Biochemist: The target is a DUF892 domain-containing protein from Alphaproteobacteria.

Target sequence: MAIYRLLQNSPLSPEEITILTDAYERTLRALCLVDRNDPITDLIAKKIIELEQRGVREAKQLSALAIQELGVSPP

Starting nanobody, numbered sequentially along its chain: QLQLVESGGGLVQAGGSLRLSCTASGRPDGMGWFRQGPGKEREFVALILWSNGITYYADSVKGRFTISRDNAKNTLYLQMNSLKSEDTAVYYCAAGRNKIYGGSYFGYWGKGTRVTVSS

Folding the sequences together gives this model.
């Protein structure tokens, strides 16, 4: 899974990791992406991590901003 | 329907360069290149998001291949440098729009262009 691979050996707390993985899963559901090996999922994971580094701390907000900044639309 | 037409494939010697092009019949949200080598599964090569220019590369091509686009022409490019025999494949152009179809981002595909790297 793209986001778990990117968070491997991360200094983040378990709570922070849970927020990031929840945001990732929310984004895949919102975009109706079922293929976890689709290369767009790597971009989604990276964007979510970047947003958290910029101070966004809530999974729904992380998901909405990732969709907006990547320029993808839900069906 | 979004139609994609690749061009630029051919025979090239190892260490050489080749540039692929793909023209889309309308504006995509993102485009990418995939490839399928002899006896192998199709694999991702690179992608670029159309509005913001964000790129992503497979590790096997990073540093050697450069993806780019010309927004005005709806055209995607792949500059392939330092080619190796392992790069021999049919290269497919793929595109997504602001609708995700069937659970995959890339819903539109070209017919492919063959690249052969000889030693």
């Amino acid at each position: 899974m793209a986001i778990y691979r990117l968070l491997q050996n991360s200094p983040l707390s378990p709570e922070e990791i849970t927020i990031l993985t929840d945001a990732y899963e929310r984004t895949l559901r919102a975009l109706c992406l079922v293929d976890r090996n689709d290369p767009i999922t790597d971009l989604i994971a990276k964007k979510i991590i970047e947003l958290e580094q910029r101070g966004v701390r809530e999974a729904k907000q992380l998901s909405a901003l990732a969709i907006q900044e990547l320029g993808v639309s839900p069906p | 329907q979004l139609q994609l037409v690749e061009s630029g494939g051919g025979l090239v010697q190892a260490g050489g360069s080749l540039r692929l092009s793909c023209t889309a019949s309308g504006r995509p949200d993102g485009m990418g290149w995939f490839r399928q080598g002899p006896g192998k599964e199709r694999e991702f090569v690179a992608l670029i998001l159309w509005s913001n220019g964000i790129t992503y590369y497979a590790d096997s091509v990073k540093g050697r291949f450069t993806i780019s686009r010309d927004n005005a022409k709806n055209t995607l490019y792949l500059q392939m440098n330092s080619l190796k025999s392992e790069d021999t494949a049919v290269y497919y152009c793929a595109a997504g729009r602001n609708k995700i179809y069937g659970g995959s981002y890339f819903g539109y595909w070209g017919k492919g262009t063959r690249v052969t790297v000889s030693s």

Nothing here is measured; the structures and all effects on binding are computed predictions.

What does the first design, binder replacement I100N, do?

Structural biologist: I100 rests against target L31 and L33. The replacement is expected to enhance affinity, so this design becomes the reference for comparison. N100 finds no lasting partner, and the contacts don't explain the gain.

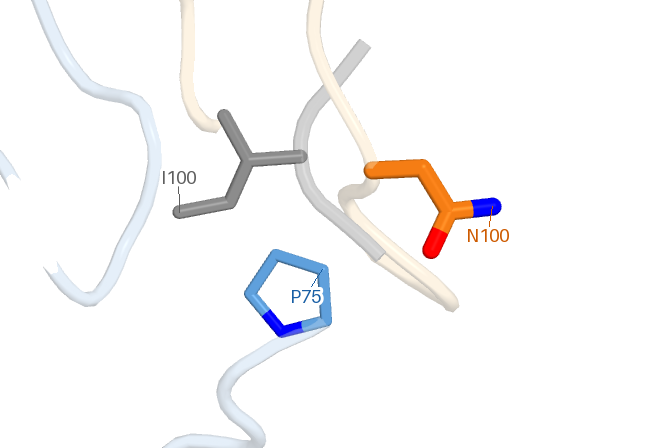
I100N near target P75, with the old binder overlaid on the new pose, the old side chain gray, the new one orange and the target blue. Throughout, dashed lines are the polar contacts of just the one model drawn; the text counts only contacts that most of the models share.

Biochemist: What about L49W/S104Y?

Structural biologist: Binder L49 nestles against target L43, L70 and V72, while S104 grazes target L33, D35 and D38. The pair is predicted to destabilize the complex severely, and the reference stands. No reliable binding pose emerges. Tryptophan may be too bulky for the leucine's site, but either replacement could be responsible.

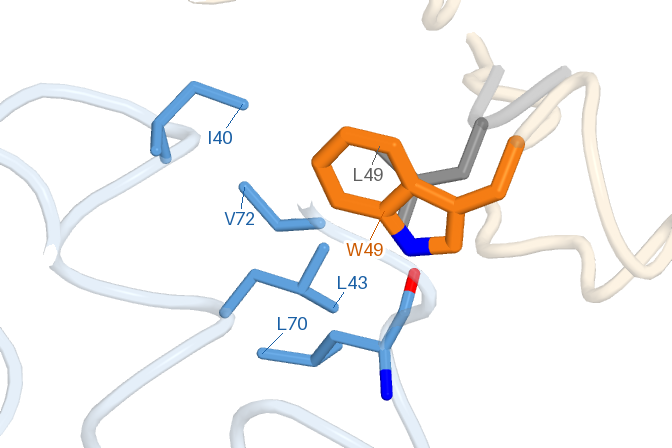
L49W among target I40, L43, L70 and V72.

Biochemist: How does L47R/L49V fare?

Structural biologist: Binder L47 touches target P39, and L49 has those same hydrophobic partners. This design is expected to reduce affinity sharply and is dropped. Its placement on the target is uncertain. Arginine may bring charge into a nonpolar patch, and valine may lack leucine's reach.

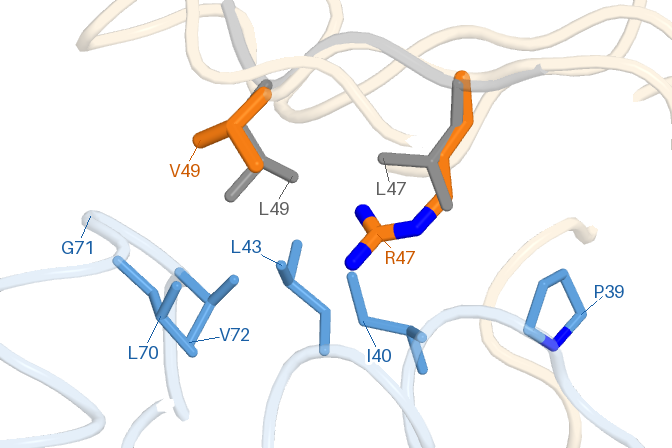
L47R/L49V overlaid on the earlier pose, near target P39, I40, L43, L70 and V72.

Biochemist: And K99Y/Y105F?

Structural biologist: K99 has no stable contact; Y105 lies against target I40 and hydrogen-bonds through its backbone to target D38. Together the replacements are predicted to stabilize the complex, and both are kept. F105 retains those contacts and adds target V72, while Y99 has no steady partner. Losing the hydroxyl may suit these nonpolar neighbours, though this design alone can't assign credit.

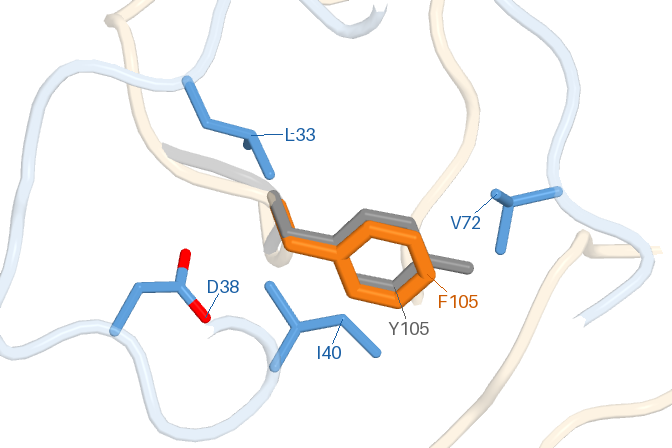
Y105F beside target L33, D38, I40 and V72.

Biochemist: What happens with N100I/G107N?

Structural biologist: Neither old residue touches the target consistently. The combination is expected to reduce affinity, leaving the reference unchanged. I100 only brushes target L31 and C32, and N107 gains no regular contact, so the interface offers little explanation.

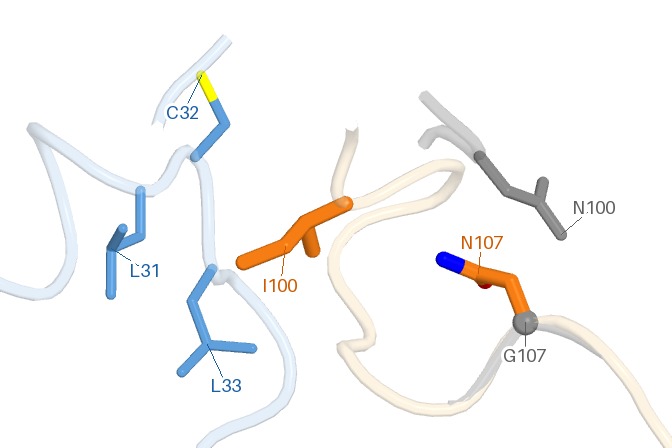
N100I/G107N near target L31, C32 and L33, with the old binder overlaid on the new pose.

Biochemist: And N100I by itself?

Structural biologist: N100 again starts without a steady partner. Restoring isoleucine is predicted to destabilize the complex, so asparagine stays. I100 makes no persistent contact either. Perhaps a polar residue suits the loop better at a position the target doesn't reliably cover.

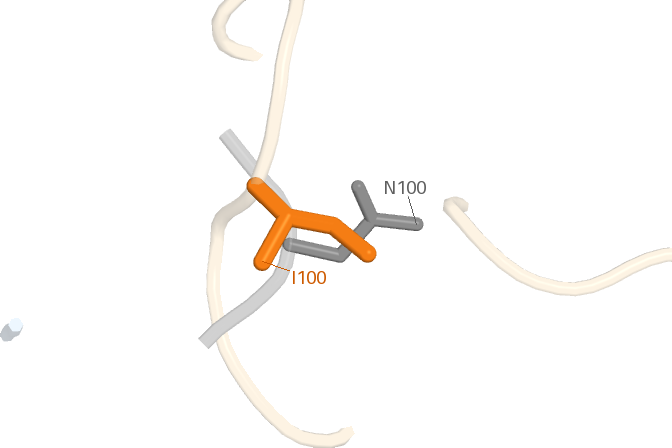
N100I, with no target residue close enough to draw.

Biochemist: What does I54V do?

Structural biologist: Binder I54 leans on target L43. Valine is expected to reduce affinity and isn't retained. It still meets that leucine, but with one carbon fewer it probably covers the surface less fully.

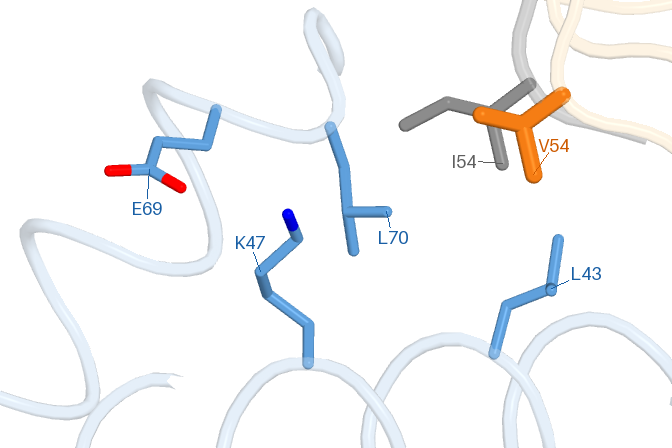
I54V near target L43, K47, E69 and L70.

Biochemist: How about L49Y/F105L?

Structural biologist: L49 contacts target L43 and L70; F105 contacts target I40 and V72, with its backbone bonded to D38. This pair is predicted to destabilize the complex greatly, and the reference holds. There is no trustworthy pose to inspect. Every design so far replacing L49 shares this result, suggesting a close fit for leucine, although each carries a second replacement.

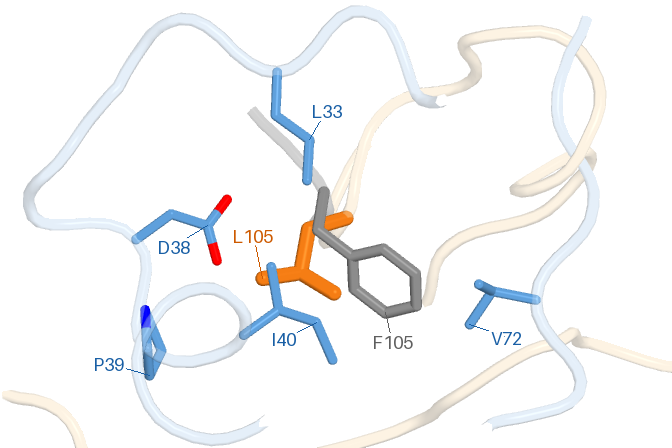
F105L overlaid on the earlier pose, near target L33, D38, P39, I40 and V72.

Biochemist: What comes of N52I/N98Y?

Structural biologist: N52 hydrogen-bonds to the backbone of target E69 and L70, and N98 skims target S73. The design is expected to enhance affinity and becomes the reference. I52 now sits against target L70 and G71, and Y98 against target L31 and V72. Binder Y99 also reaches target V72, and binder F106 gains a backbone hydrogen bond to target D38. Broader nonpolar contact plausibly outweighs the lost bonds, but neither replacement's share is isolated.

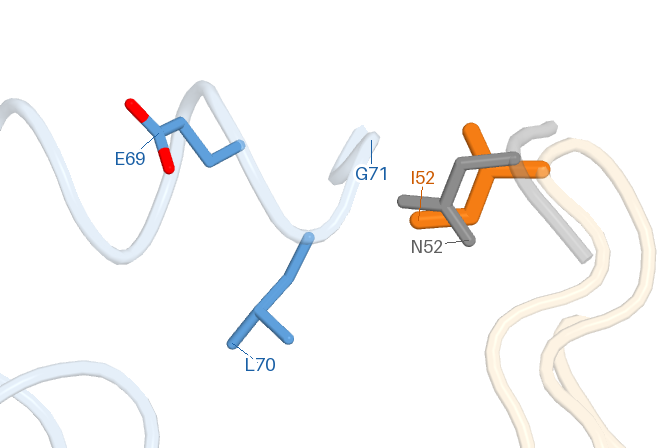
N52I beside target E69, L70 and G71.

Biochemist: And Y99D/F105Y?

Structural biologist: Y99 now meets target L31, V72 and P75, with a backbone-to-backbone hydrogen bond to L31. F105 engages target D38 and I40. Replacing both is predicted to destabilize the complex, so neither change is kept. D99 has no steady contact, while Y105 keeps both partners. Elsewhere, binder F34 loses target P39 and binder D29 bonds to target S73. Lost ring packing or the added hydroxyl could each contribute.

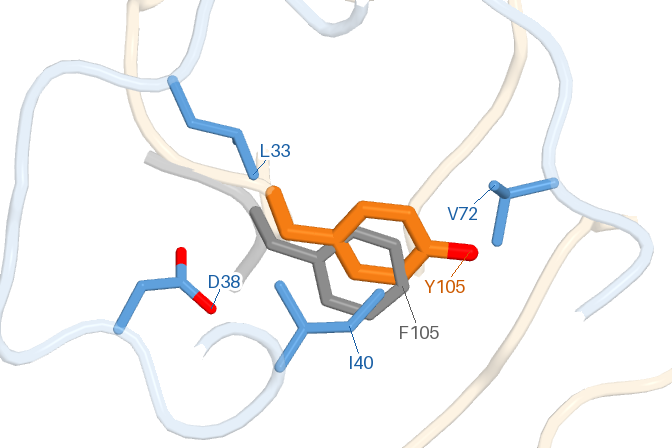
F105Y near target L33, D38, I40 and V72.

Biochemist: What is the effect of Y98G?

Structural biologist: The Y98 ring lies against target L31 and V72. Removing it is expected to reduce affinity greatly, and the reference remains. Glycine merely grazes target S73, and binder Y99 loses target V72, although binder D29 bonds to S73. In this pose, the ring probably both covers nonpolar surface and supports its neighbour.

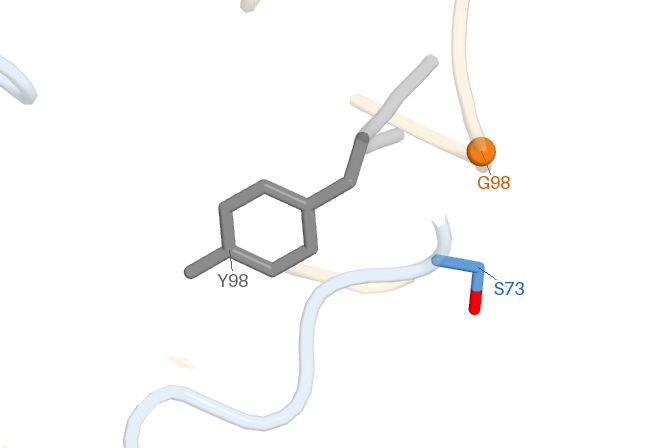
Y98G near target S73, with the old binder overlaid on the new pose.

Biochemist: What about F105Y alone?

Structural biologist: F105 touches target I40 and bonds through its backbone to target D38. Tyrosine is predicted to destabilize the complex, so phenylalanine stays. Both contacts survive, but binder I52, Y98 and Y99 lose target L70, V72 and L31, respectively, while binder L49 gains target V72. Accommodating the hydroxyl may disturb packing across the interface.

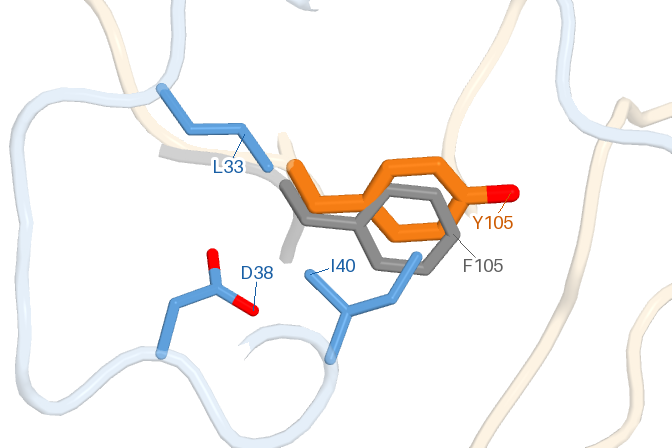
F105Y beside target L33, D38 and I40.

Biochemist: And Y98G/Y99D together?

Structural biologist: Both tyrosines contact target L31 and V72, and Y99 also reaches P75. Affinity is expected to stay about the same, and the reference is retained. G98 brushes target S73 and P75, and D99 has no lasting partner, but the pose shifts. Binder D29 meets target V72 and bonds to the S73 backbone, while binder L49 reaches target I40. That rearrangement may compensate for the missing rings, a reminder that effects need not add up.

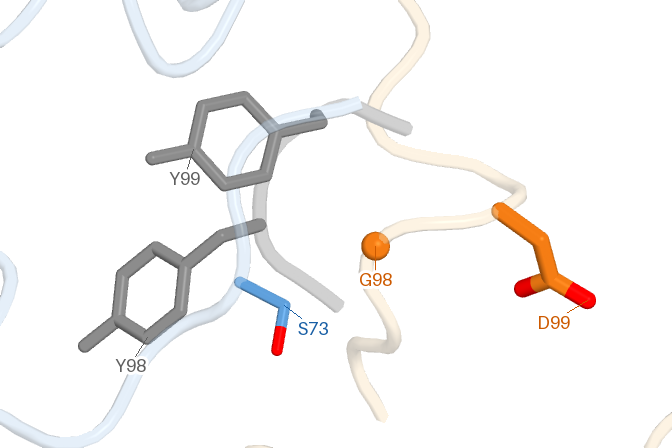
Y98G/Y99D near target S73, with the old binder overlaid on the new pose.

Biochemist: How does G103I/F106L turn out?

Structural biologist: G103 forms backbone-to-backbone hydrogen bonds with target V34 and D35. F106 rests on target P39, its backbone bonded to D38. The design is predicted to destabilize the complex severely and is set aside. No dependable pose results. A branched side chain may disrupt the close backbone pairing glycine allows, though losing the ring could also matter.

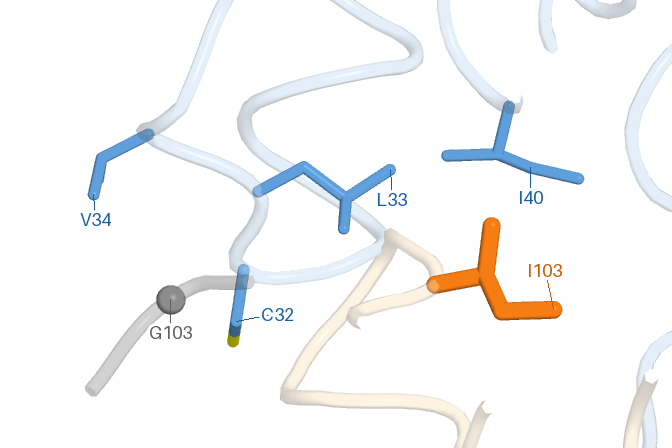
G103I overlaid on the earlier pose, near target C32, L33, V34 and I40.

Biochemist: What does Y99S do?

Structural biologist: Y99 has its backbone bond to target L31 and packs against L31, V72 and P75. Serine is expected to reduce affinity sharply and isn't adopted. It only skims target L31 and C32. Binder Y98 gains target I40 and binder S104 bonds to target D35, apparently too little to offset the lost ring.

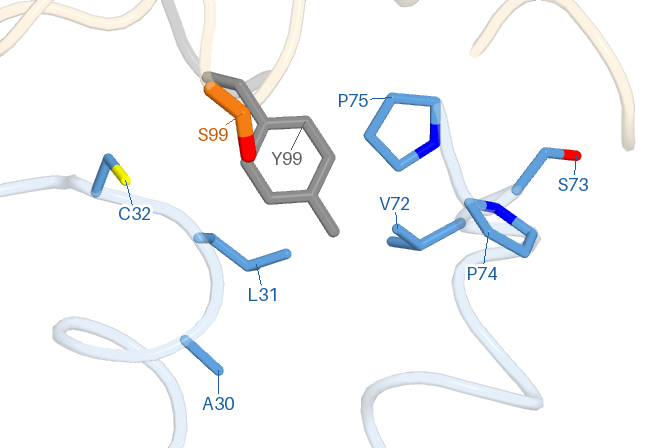
Y99S near target L31, C32, V72 and P75.

Biochemist: And Y99T?

Structural biologist: It starts from the same tyrosine contacts. Threonine is predicted to destabilize the complex greatly, so Y99 stays. T99 has no persistent contact, and binder F106 loses its bond to target D38. Like serine, threonine is probably too short to span this patch.

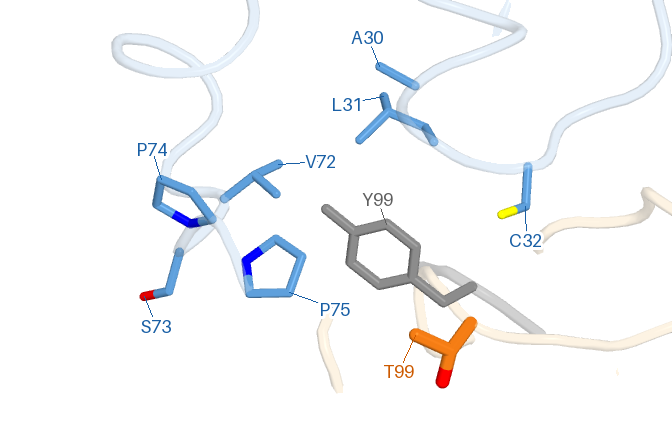
Y99T near target L31, C32, V72 and P75.

Biochemist: What about Y98W/G107N?

Structural biologist: Y98 contacts target L31 and V72, while G107 has no regular partner. This design is expected to enhance affinity and becomes the reference. W98 keeps both contacts and adds target I40; binder L47 also reaches I40, and binder S104 bonds to target D35. N107 makes no steady contact, so the larger ring is a plausible cause, though an effect of asparagine on the loop can't be excluded.

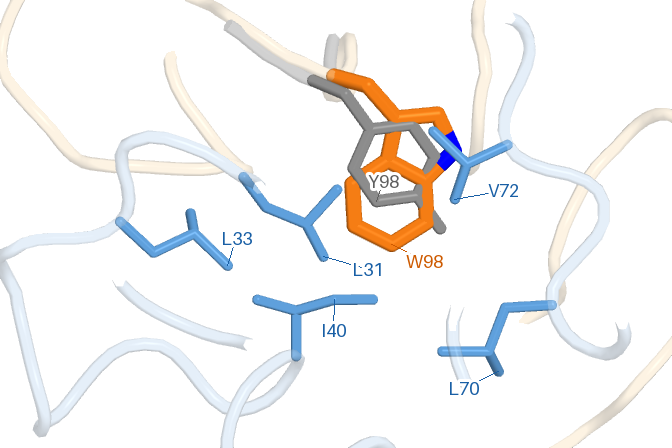
Y98W among target L31, L33, I40, L70 and V72.

Biochemist: Which design is best overall?

Structural biologist: That one, carrying N52I/N98W/K99Y/I100N/Y105F/G107N. Relative to the start, this set is expected to enhance affinity greatly.

Final sequence: QLQLVESGGGLVQAGGSLRLSCTASGRPDGMGWFRQGPGKEREFVALILWSIGITYYADSVKGRFTISRDNAKNTLYLQMNSLKSEDTAVYYCAAGRWYNYGGSFFNYWGKGTRVTVSS

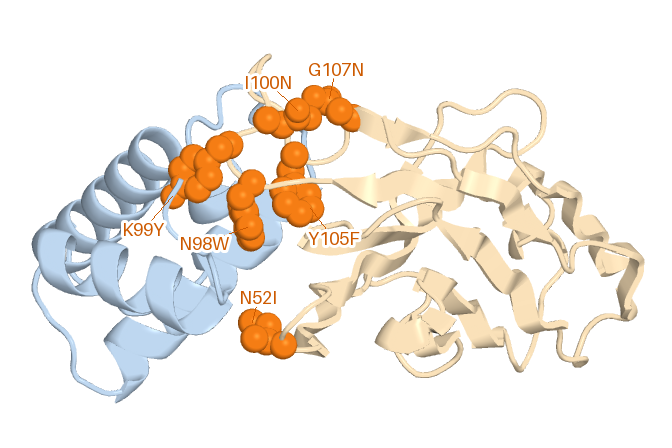
The whole final complex, with the target pale blue, the binder pale orange and side chains that differ from the start as orange spheres.

Biochemist: What does this target want from a binder?

Structural biologist: The predictions favor broad nonpolar contact alongside backbone hydrogen bonds. Large aromatics at binder 98 and 99 cover target L31 and V72, with W98 reaching I40 and Y99 reaching P75. Aliphatic binder residues L49, I52 and I54 cover the patch around target L43 and L70, with binder Y56 against target D42 and K46. Binder F34, F44, L47 and F106 gather around target P39.

For hydrogen bonding, they favor keeping binder G103 paired with target V34 and D35, S104 bonded to target D35, and the F105 and F106 backbones bonded to target D38. Phenylalanine is preferred over tyrosine at binder 105, and asparagine over isoleucine at 100.

They argue against shortening binder I54 or putting a small residue at 98 or 99 alone, although Y98G/Y99D is tolerated in a shifted pose. Replacing binder L47, L49, G103, S104 or F106 also looks risky, but that evidence comes only from paired replacements.